# Minibinder design against a VapC family toxin

The target was a type II toxin-antitoxin system VapC family toxin from unclassified Endozoicomonas.

Target sequence: MSVVYLDSCVVVDVLDTKAPHYEWAVSALEQYEELSISPIAFSEICAPLRTVEEALSLLKDLNLTLRAPCHRTLFLASKKHLEYRRRSGKKSGVLSDFFIGAQAAVEKGRLITRNKGRFSTYFPMLDILCP

Starting binder sequence: GEEEIERAKQRLKNWINRILGLARHLLESVIEANKKGYSEEPAKIIAALLEIIAELKALLKAVDDGADLEEVRAEVREVAENLEQAKRDFLKSQ

This is the structural model for those sequences.
Amino acid sequence: MSVVYLDSCVVVDVLDTKAPHYEWAVSALEQYEELSISPIAFSEICAPLRTVEEALSLLKDLNLTLRAPCHRTLFLASKKHLEYRRRSGKKSGVLSDFFIGAQAAVEKGRLITRNKGRFSTYFPMLDILCP
Amino acid sequence: GEEEIERAKQRLKNWINRILGLARHLLESVIEANKKGYSEEPAKIIAALLEIIAELKALLKAVDDGADLEEVRAEVREVAENLEQAKRDFLKSQ
Repeated sequence: MSVVYLDSCVVVDVLDTKAPHYEWAVSALEQYEELSISPIAFSEICAPLRTVEEALSLLKDLNLTLRAPCHRTLFLASKKHLEYRRRSGKKSGVLSDFFIGAQAAVEKGRLITRNKGRFSTYFPMLDILCP
Repeated sequence: GEEEIERAKQRLKNWINRILGLARHLLESVIEANKKGYSEEPAKIIAALLEIIAELKALLKAVDDGADLEEVRAEVREVAENLEQAKRDFLKSQ
């Protein structure tokens, strides 16, 4: 059974009924009883939260499993980020995307995100669910 | 078919259960804040959250009882909007 990872933007969308992609995000999450989130995506949804306890409750409430990356994930993320820097020069953003993409890719899972383009260039075989 | 309808029911129940979790968590937070520094405002927020929780439980039962899923989905969205308002009210009360 393949694992399904939720990108942080989709979590933000389902928590805001006025978000343009709210209905899509709800529909995407509805398909799965079990969803996973990477530590980096979890860190991103924590930004507006006040305590660790609030953050852990959010995971429980949405039934999201926080999964530690294995050494292969960390290695792959580093190598893909280096490849990006070599091709783009001094573009420095989106290191987080390489960790998020690598974890889903190494685990041969699906990534639910609004931003397919952020992942498809460096993880072309990654199964991405997007609007 | 019957299999497609059962999947639709389960998907909607998955979402309702997530909102129910969010509502219960917010209720716990409001109760804890009330213990530490109270006013009559927490009572109104608590009442609204208890009603939201009751509505979500009734919607879960309605799905199991064969209610029109599109009507249930519309009601769930209204409840989600009410939960967002309760959260805003709580944040303002602090």

All structures and binding effects described here were predicted by computation rather than measured.

## Trial 1: I31E

Against the target, the I31E variant was predicted to perform better than the starting design. Position 31, in the binder's first helix, made no lasting contact with the target as either isoleucine or glutamate, so the contacts did not explain the gain. The replacement was kept, and this variant became the running best.

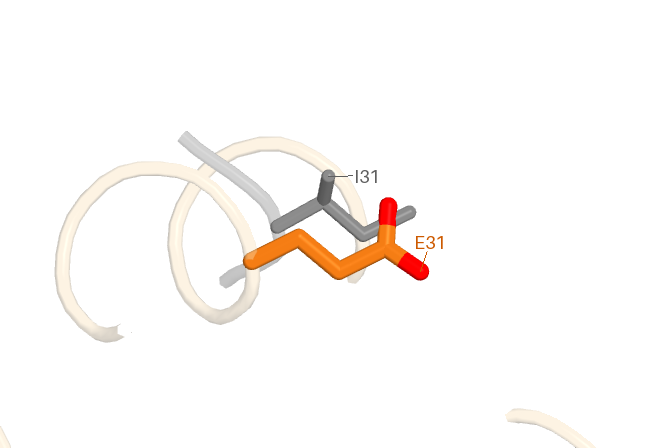
Close-up of I31E, with the old side chain in gray and the new one in orange; target residues, blue in these close-ups, are too distant to appear here. Throughout, dashed lines are the polar contacts of just the one model drawn; only those that persist from model to model count as bonds in the text.

## Trial 2: E84W

Under E84W, predicted affinity for the target fell sharply. E84, in the binder's third helix, had rested against the target's loop residues D16 and T17 and formed hydrogen bonds with T17, including its backbone. Tryptophan removed an awkward pairing of negative charges with D16, but it touched only the target's L15. Losing the hold on the loop probably cost more than the charge relief was worth, and the replacement was dropped.

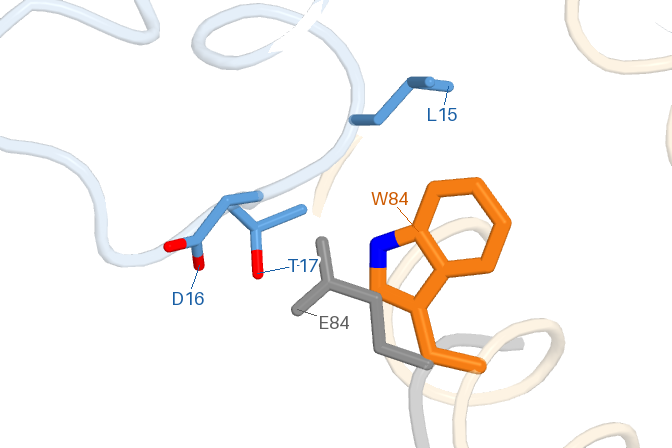
Close-up of E84W with target residues L15, D16 and T17.

## Trial 3: R77K

In the model, R77K appeared to leave the binder no better or worse at binding the target. R77, in the third helix, had formed a salt bridge with the target's E23, leaned on Y22 and donated a hydrogen bond to the backbone of T17. Lysine kept the salt bridge and lay against Y22 and E23, but lacked the backbone bond, which suggested that this bond was dispensable. The running best retained arginine.

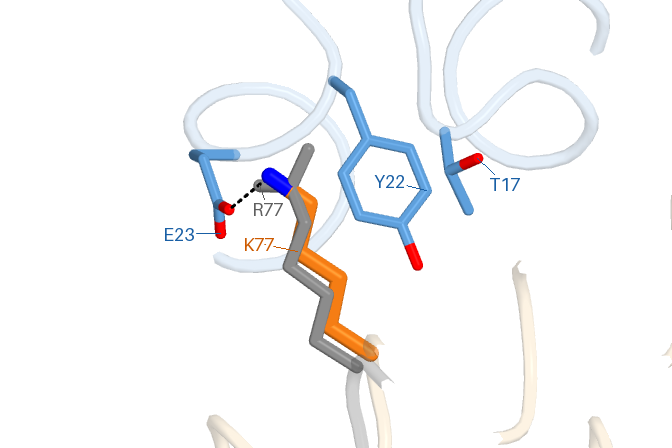
Close-up of R77K with target residues T17, Y22 and E23.

## Trial 4: L22M

L22M appeared inconsequential for predicted binding. The leucine, in the first helix, had touched the target's L15 and D61, whereas methionine touched only D61. Elsewhere, the binder's K87 gained a salt bridge with the target's E54. The two changes may have offset each other, or neither may have mattered much. Leucine stayed.

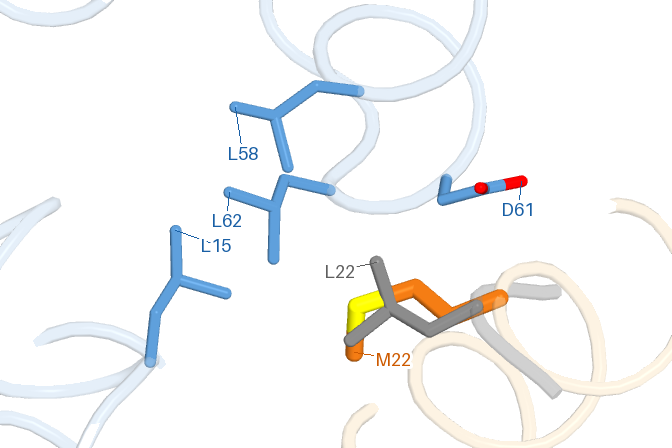
Close-up of L22M with target residues L15, L58, D61 and L62.

## Trial 5: G21S

The computed verdict on G21S was a probable gain in affinity. Glycine at this first-helix position had only grazed the target's D61. Serine sat against D61 and formed a hydrogen bond with it. A small hydroxyl-bearing side chain suits a nearby aspartate, and the added bond was a plausible source of the improvement. G21S joined I31E in the running best.

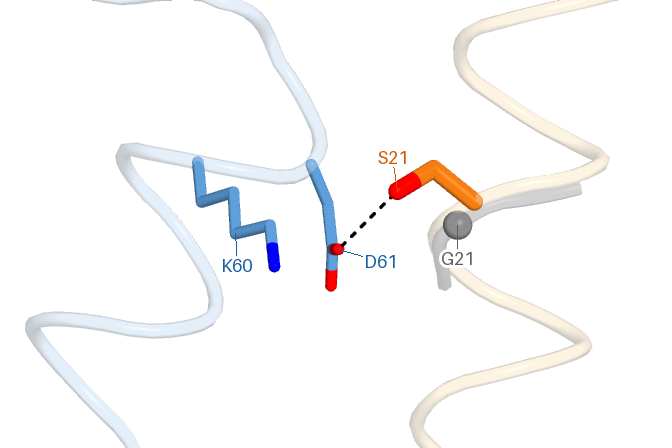
Close-up of G21S with target residues K60 and D61.

## Trial 6: R11T/E81L

Following R11T/E81L, the modelled complex was far less stable. In the running best, R11 of the first helix lay against the target's E30 and Q31, and E81 of the third helix lay against T17. The variant could not be placed reliably on the target, so its new contacts were unknown. Both replacements removed a charge and shortened a side chain, but the loss could not be assigned to either one. Neither was kept.

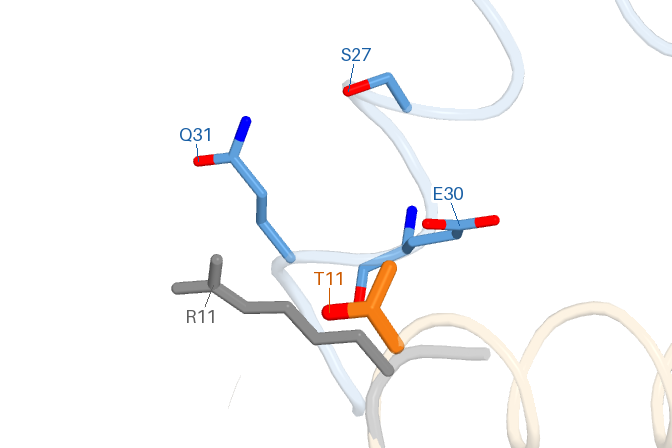
Close-up of R11T with target residues S27, E30 and Q31, the variant laid onto the earlier design's pose.

## Trial 7: R18Y

The R18Y variant was predicted to perform far worse against the target than the running best. R18, in the first helix, had touched the target's L62 and formed hydrogen bonds with the backbone of L29, Y32 and L62. Tyrosine made nonpolar contacts with V14, L29 and L62 instead, and the binder adopted a different pose. Arginine's guanidinium group can donate to several backbone carbonyls at once, which tyrosine cannot, and this network probably helped to set the binder's position. Arginine was retained.

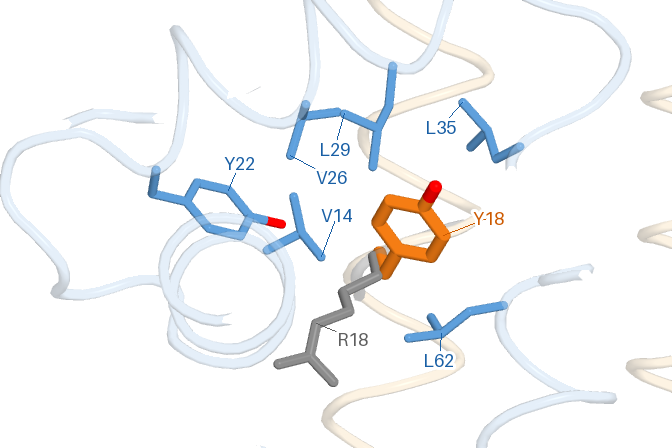
Close-up of R18Y with target residues V14, Y22, V26, L29, L35 and L62, the old binder laid onto the new pose.

## Trial 8: R11G

With R11G, predicted affinity for the target went up. The binder's arginine had lain against the target's E30 and Q31 without forming a salt bridge, and glycine only brushed E30. The reduced contact did not account for the gain, but the result showed that the model did not need arginine here. Loss of that side chain was therefore unlikely to be the whole explanation for trial 6. R11G was carried forward.

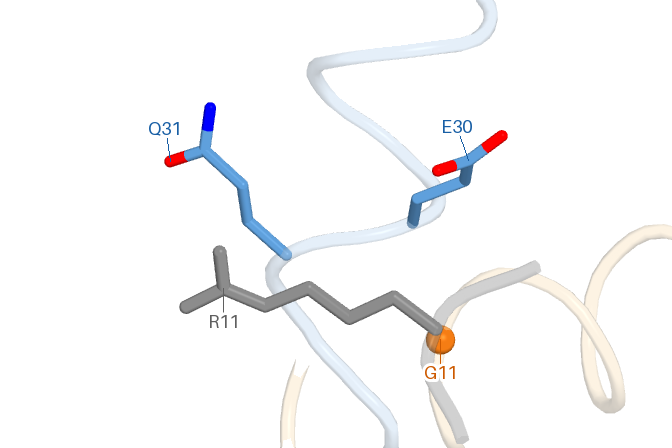
Close-up of R11G with target residues E30 and Q31.

## Trial 9: E81Y

E81Y left the modelled binder about as good at binding the target as before. Tyrosine preserved the glutamate's contact with the target's T17 and extended to K18, while the binder's R77 also settled against T17. The extra contact with this polar loop brought no clear benefit, although position 81 evidently did not require a negative charge. The running best kept glutamate.

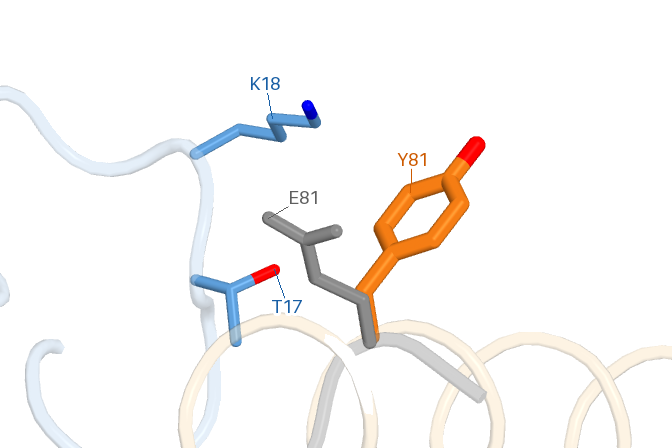
Close-up of E81Y with target residues T17 and K18.

## Trial 10: W15M

W15M appeared highly detrimental to predicted binding. W15, in the first helix, had covered the target's V14 and V26, and with methionine the prediction gave no dependable arrangement of the complex. Methionine is also hydrophobic, but it is slimmer and more flexible. The broad, rigid indole ring was probably needed to cover this nonpolar patch, and tryptophan remained.

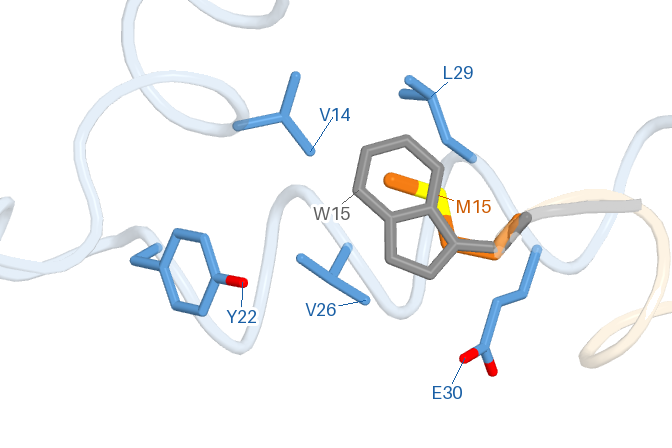
Close-up of W15M with target residues V14, Y22, V26, L29 and E30.

## Trial 11: R18K/R73M

For R18K/R73M, the prediction pointed to a large loss in affinity. In the running best, R18 touched the target's L62 and bonded to its backbone, while R73, in the third helix, formed a salt bridge with the target's E30. The variant's position on the target was too uncertain to read contacts from. Lysine keeps the charge but lacks arginine's reach and spread of hydrogen-bond donors, and methionine cannot form a salt bridge. Either change could have been responsible, and both were discarded.

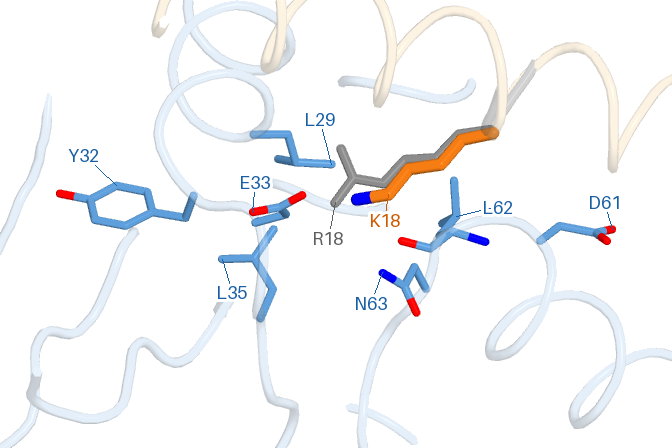
Close-up of R18K with target residues L29, Y32, E33, L35, D61, L62 and N63, the variant laid onto the earlier design's pose.

## Trial 12: E84H

After E84H, the complex was predicted to be less stable. Histidine only skimmed the target's L15, giving up the glutamate's contact with D16 and its hydrogen bonds with T17. A new contact between the binder's N14 and the target's E33 did not make up the difference. As with tryptophan, the likely problem was that the side chain no longer engaged the D16–T17 loop. The replacement was not kept.

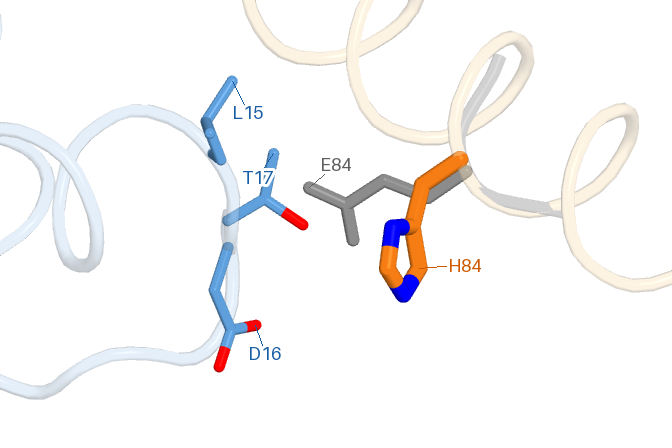
Close-up of E84H with target residues L15, D16 and T17.

## Trial 13: S21R/R77H

Against the target, the S21R/R77H variant was computed to perform on par with the running best. Arginine at position 21 stayed against the target's D61 and, in place of the serine's bond, formed hydrogen bonds with the backbone of K60 and D61. Histidine at position 77 touched the target's T17, Y22 and E23. It exchanged the salt bridge with E23 for a hydrogen bond and lost the bond to the T17 backbone.

Elsewhere, the binder's N14 and R18 gained contacts with the target's E33 and L29, respectively. Both replaced positions seemed to accept another hydrogen-bonding side chain, though a gain at one could have hidden a loss at the other. The running best was unchanged.

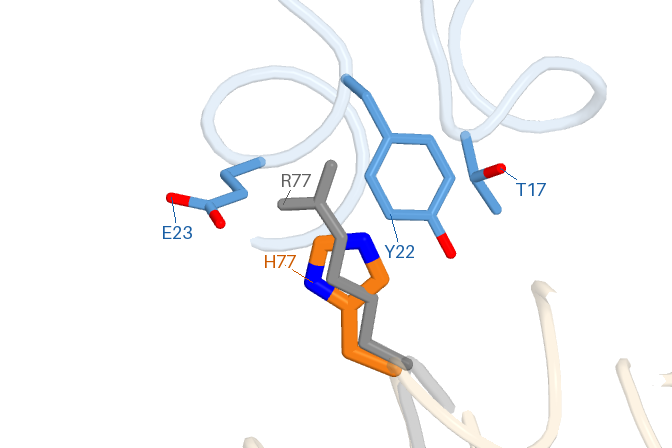
Close-up of R77H with target residues T17, Y22 and E23.

## Trial 14: N14Q/R88M

Under N14Q/R88M, modelled affinity dropped steeply. The binder's N14, in the first helix, had made only glancing contact with the target's E33, whereas the longer glutamine lay against V14 and L62. In the third helix, methionine removed the positive charge that R88 had placed near the target's K18, but made no persistent contact itself.

The binder shifted, and its H25 lost a hydrogen bond with the target's D61. Glutamine may have crowded the area used by the binder's W15 and R18, but the two replacements were not tested separately. Both were dropped.

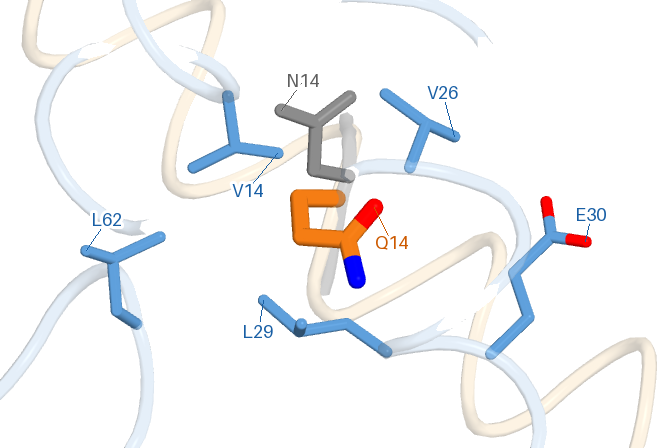
Close-up of N14Q with target residues V14, V26, L29, E30 and L62, the old binder laid onto the new pose.

## Trial 15: R18H

In the model, R18H appeared to leave the binder much worse at binding the target. Arginine had touched the target's L62 and bonded to its backbone, and the histidine variant yielded no trustworthy binding pose. The shorter, mostly neutral histidine probably could not reproduce that interaction. Together with R18Y, this pointed to a specific need for arginine, which stayed in place.

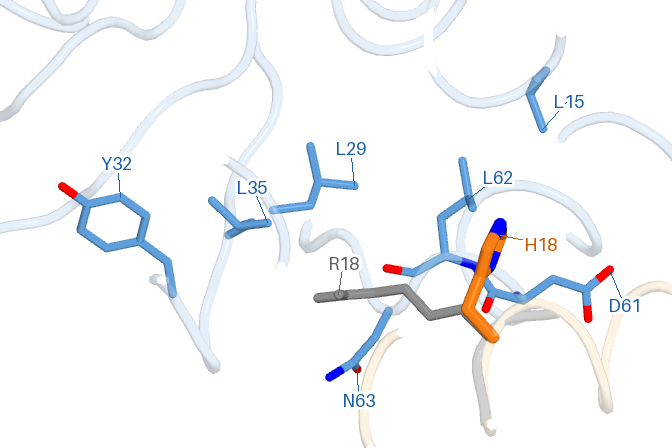
Close-up of R18H with target residues L15, L29, Y32, L35, D61, L62 and N63, the variant laid onto the earlier design's pose.

## Trial 16: L12V/E84Y

L12V/E84Y appeared beneficial to predicted binding. Position 12, in the first helix, only brushed the target's E30 as either leucine or valine. Tyrosine at position 84 lay along the target's V14, L15, D16 and T17. It gave up the glutamate's hydrogen bonds with T17, formed one with the backbone of V14 and removed the like-charge pairing with D16. The binder also gained contacts from W15 to the target's L29 and from R77 to T17, along with a hydrogen bond from E81 to T17.

Unlike tryptophan and histidine, tyrosine stayed on the loop and supplied a hydrogen bond, which may explain the different result. However, its effect was not isolated from that of L12V. Both replacements entered the running best.

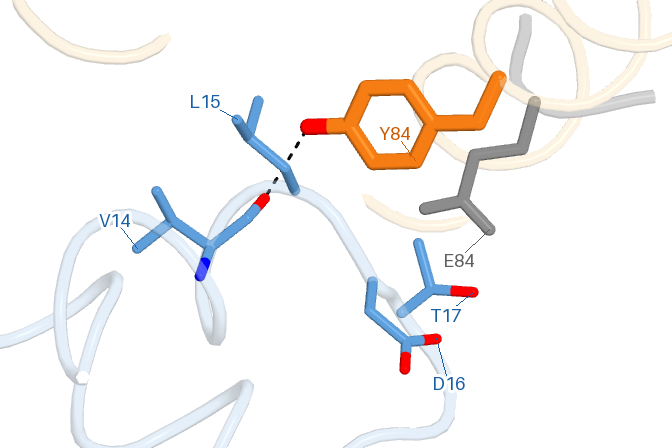
Close-up of E84Y with target residues V14, L15, D16 and T17.

## Final design

The best design overall came from trial 16 and carried R11G/L12V/G21S/I31E/E84Y. It was predicted to bind far better than the starting design, and its interface was modelled with confidence.

Final binder sequence: GEEEIERAKQGVKNWINRILSLARHLLESVEEANKKGYSEEPAKIIAALLEIIAELKALLKAVDDGADLEEVRAEVREVAENLYQAKRDFLKSQ

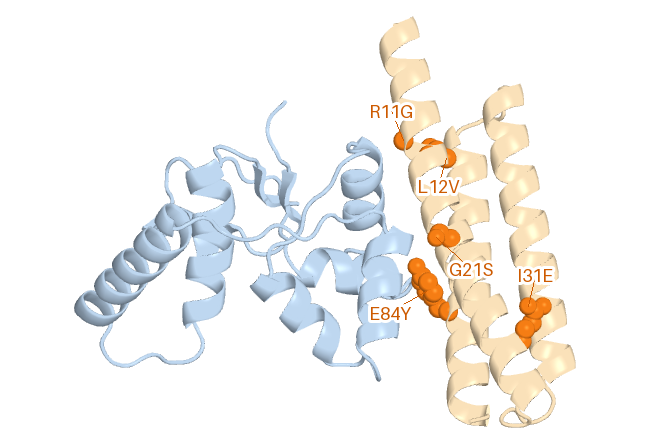
The whole final complex, with the target in pale blue, the binder in pale orange and the side chains that differ from the start as orange spheres.

## What the predictions favored for this target

The clearest requirements lay in the binder's first helix. The predictions favored a large aromatic side chain, W15, over the target's V14, V26 and L29, and an arginine, R18, bonded to the backbone of L29, Y32 and L62. They also favored a hydrogen-bond donor at binder position 21, beside the target's D61, where serine improved on glycine. The binder's L22 touched D61 too and tolerated methionine, while H25 bonded to the target's S57.

In the third helix, the predictions favored a side chain at position 84 that both covered the target's D16–T17 loop and formed a hydrogen bond there or nearby. Tyrosine, alongside L12V, gave the best result. Binder position 77 accepted arginine or lysine opposite the target's E23, and position 81 accepted glutamate or tyrosine beside T17. The final interface also included salt bridges from the binder's R73 and K87 to the target's E30 and E54, and a contact from L91 to the target's R50, although none was tested alone. Glycine at binder position 11 and glutamate at 31 were favored for reasons the contacts did not reveal.

The predictions argued against replacing R18, slimming W15 to methionine, or using side chains at position 84 that lost touch with the loop. R11T/E81L and N14Q/R88M were also disfavored as pairs. Extra contact or relief of a like-charge pairing was not enough for a predicted gain when the binder lost the hydrogen bonds that appeared to hold it in position.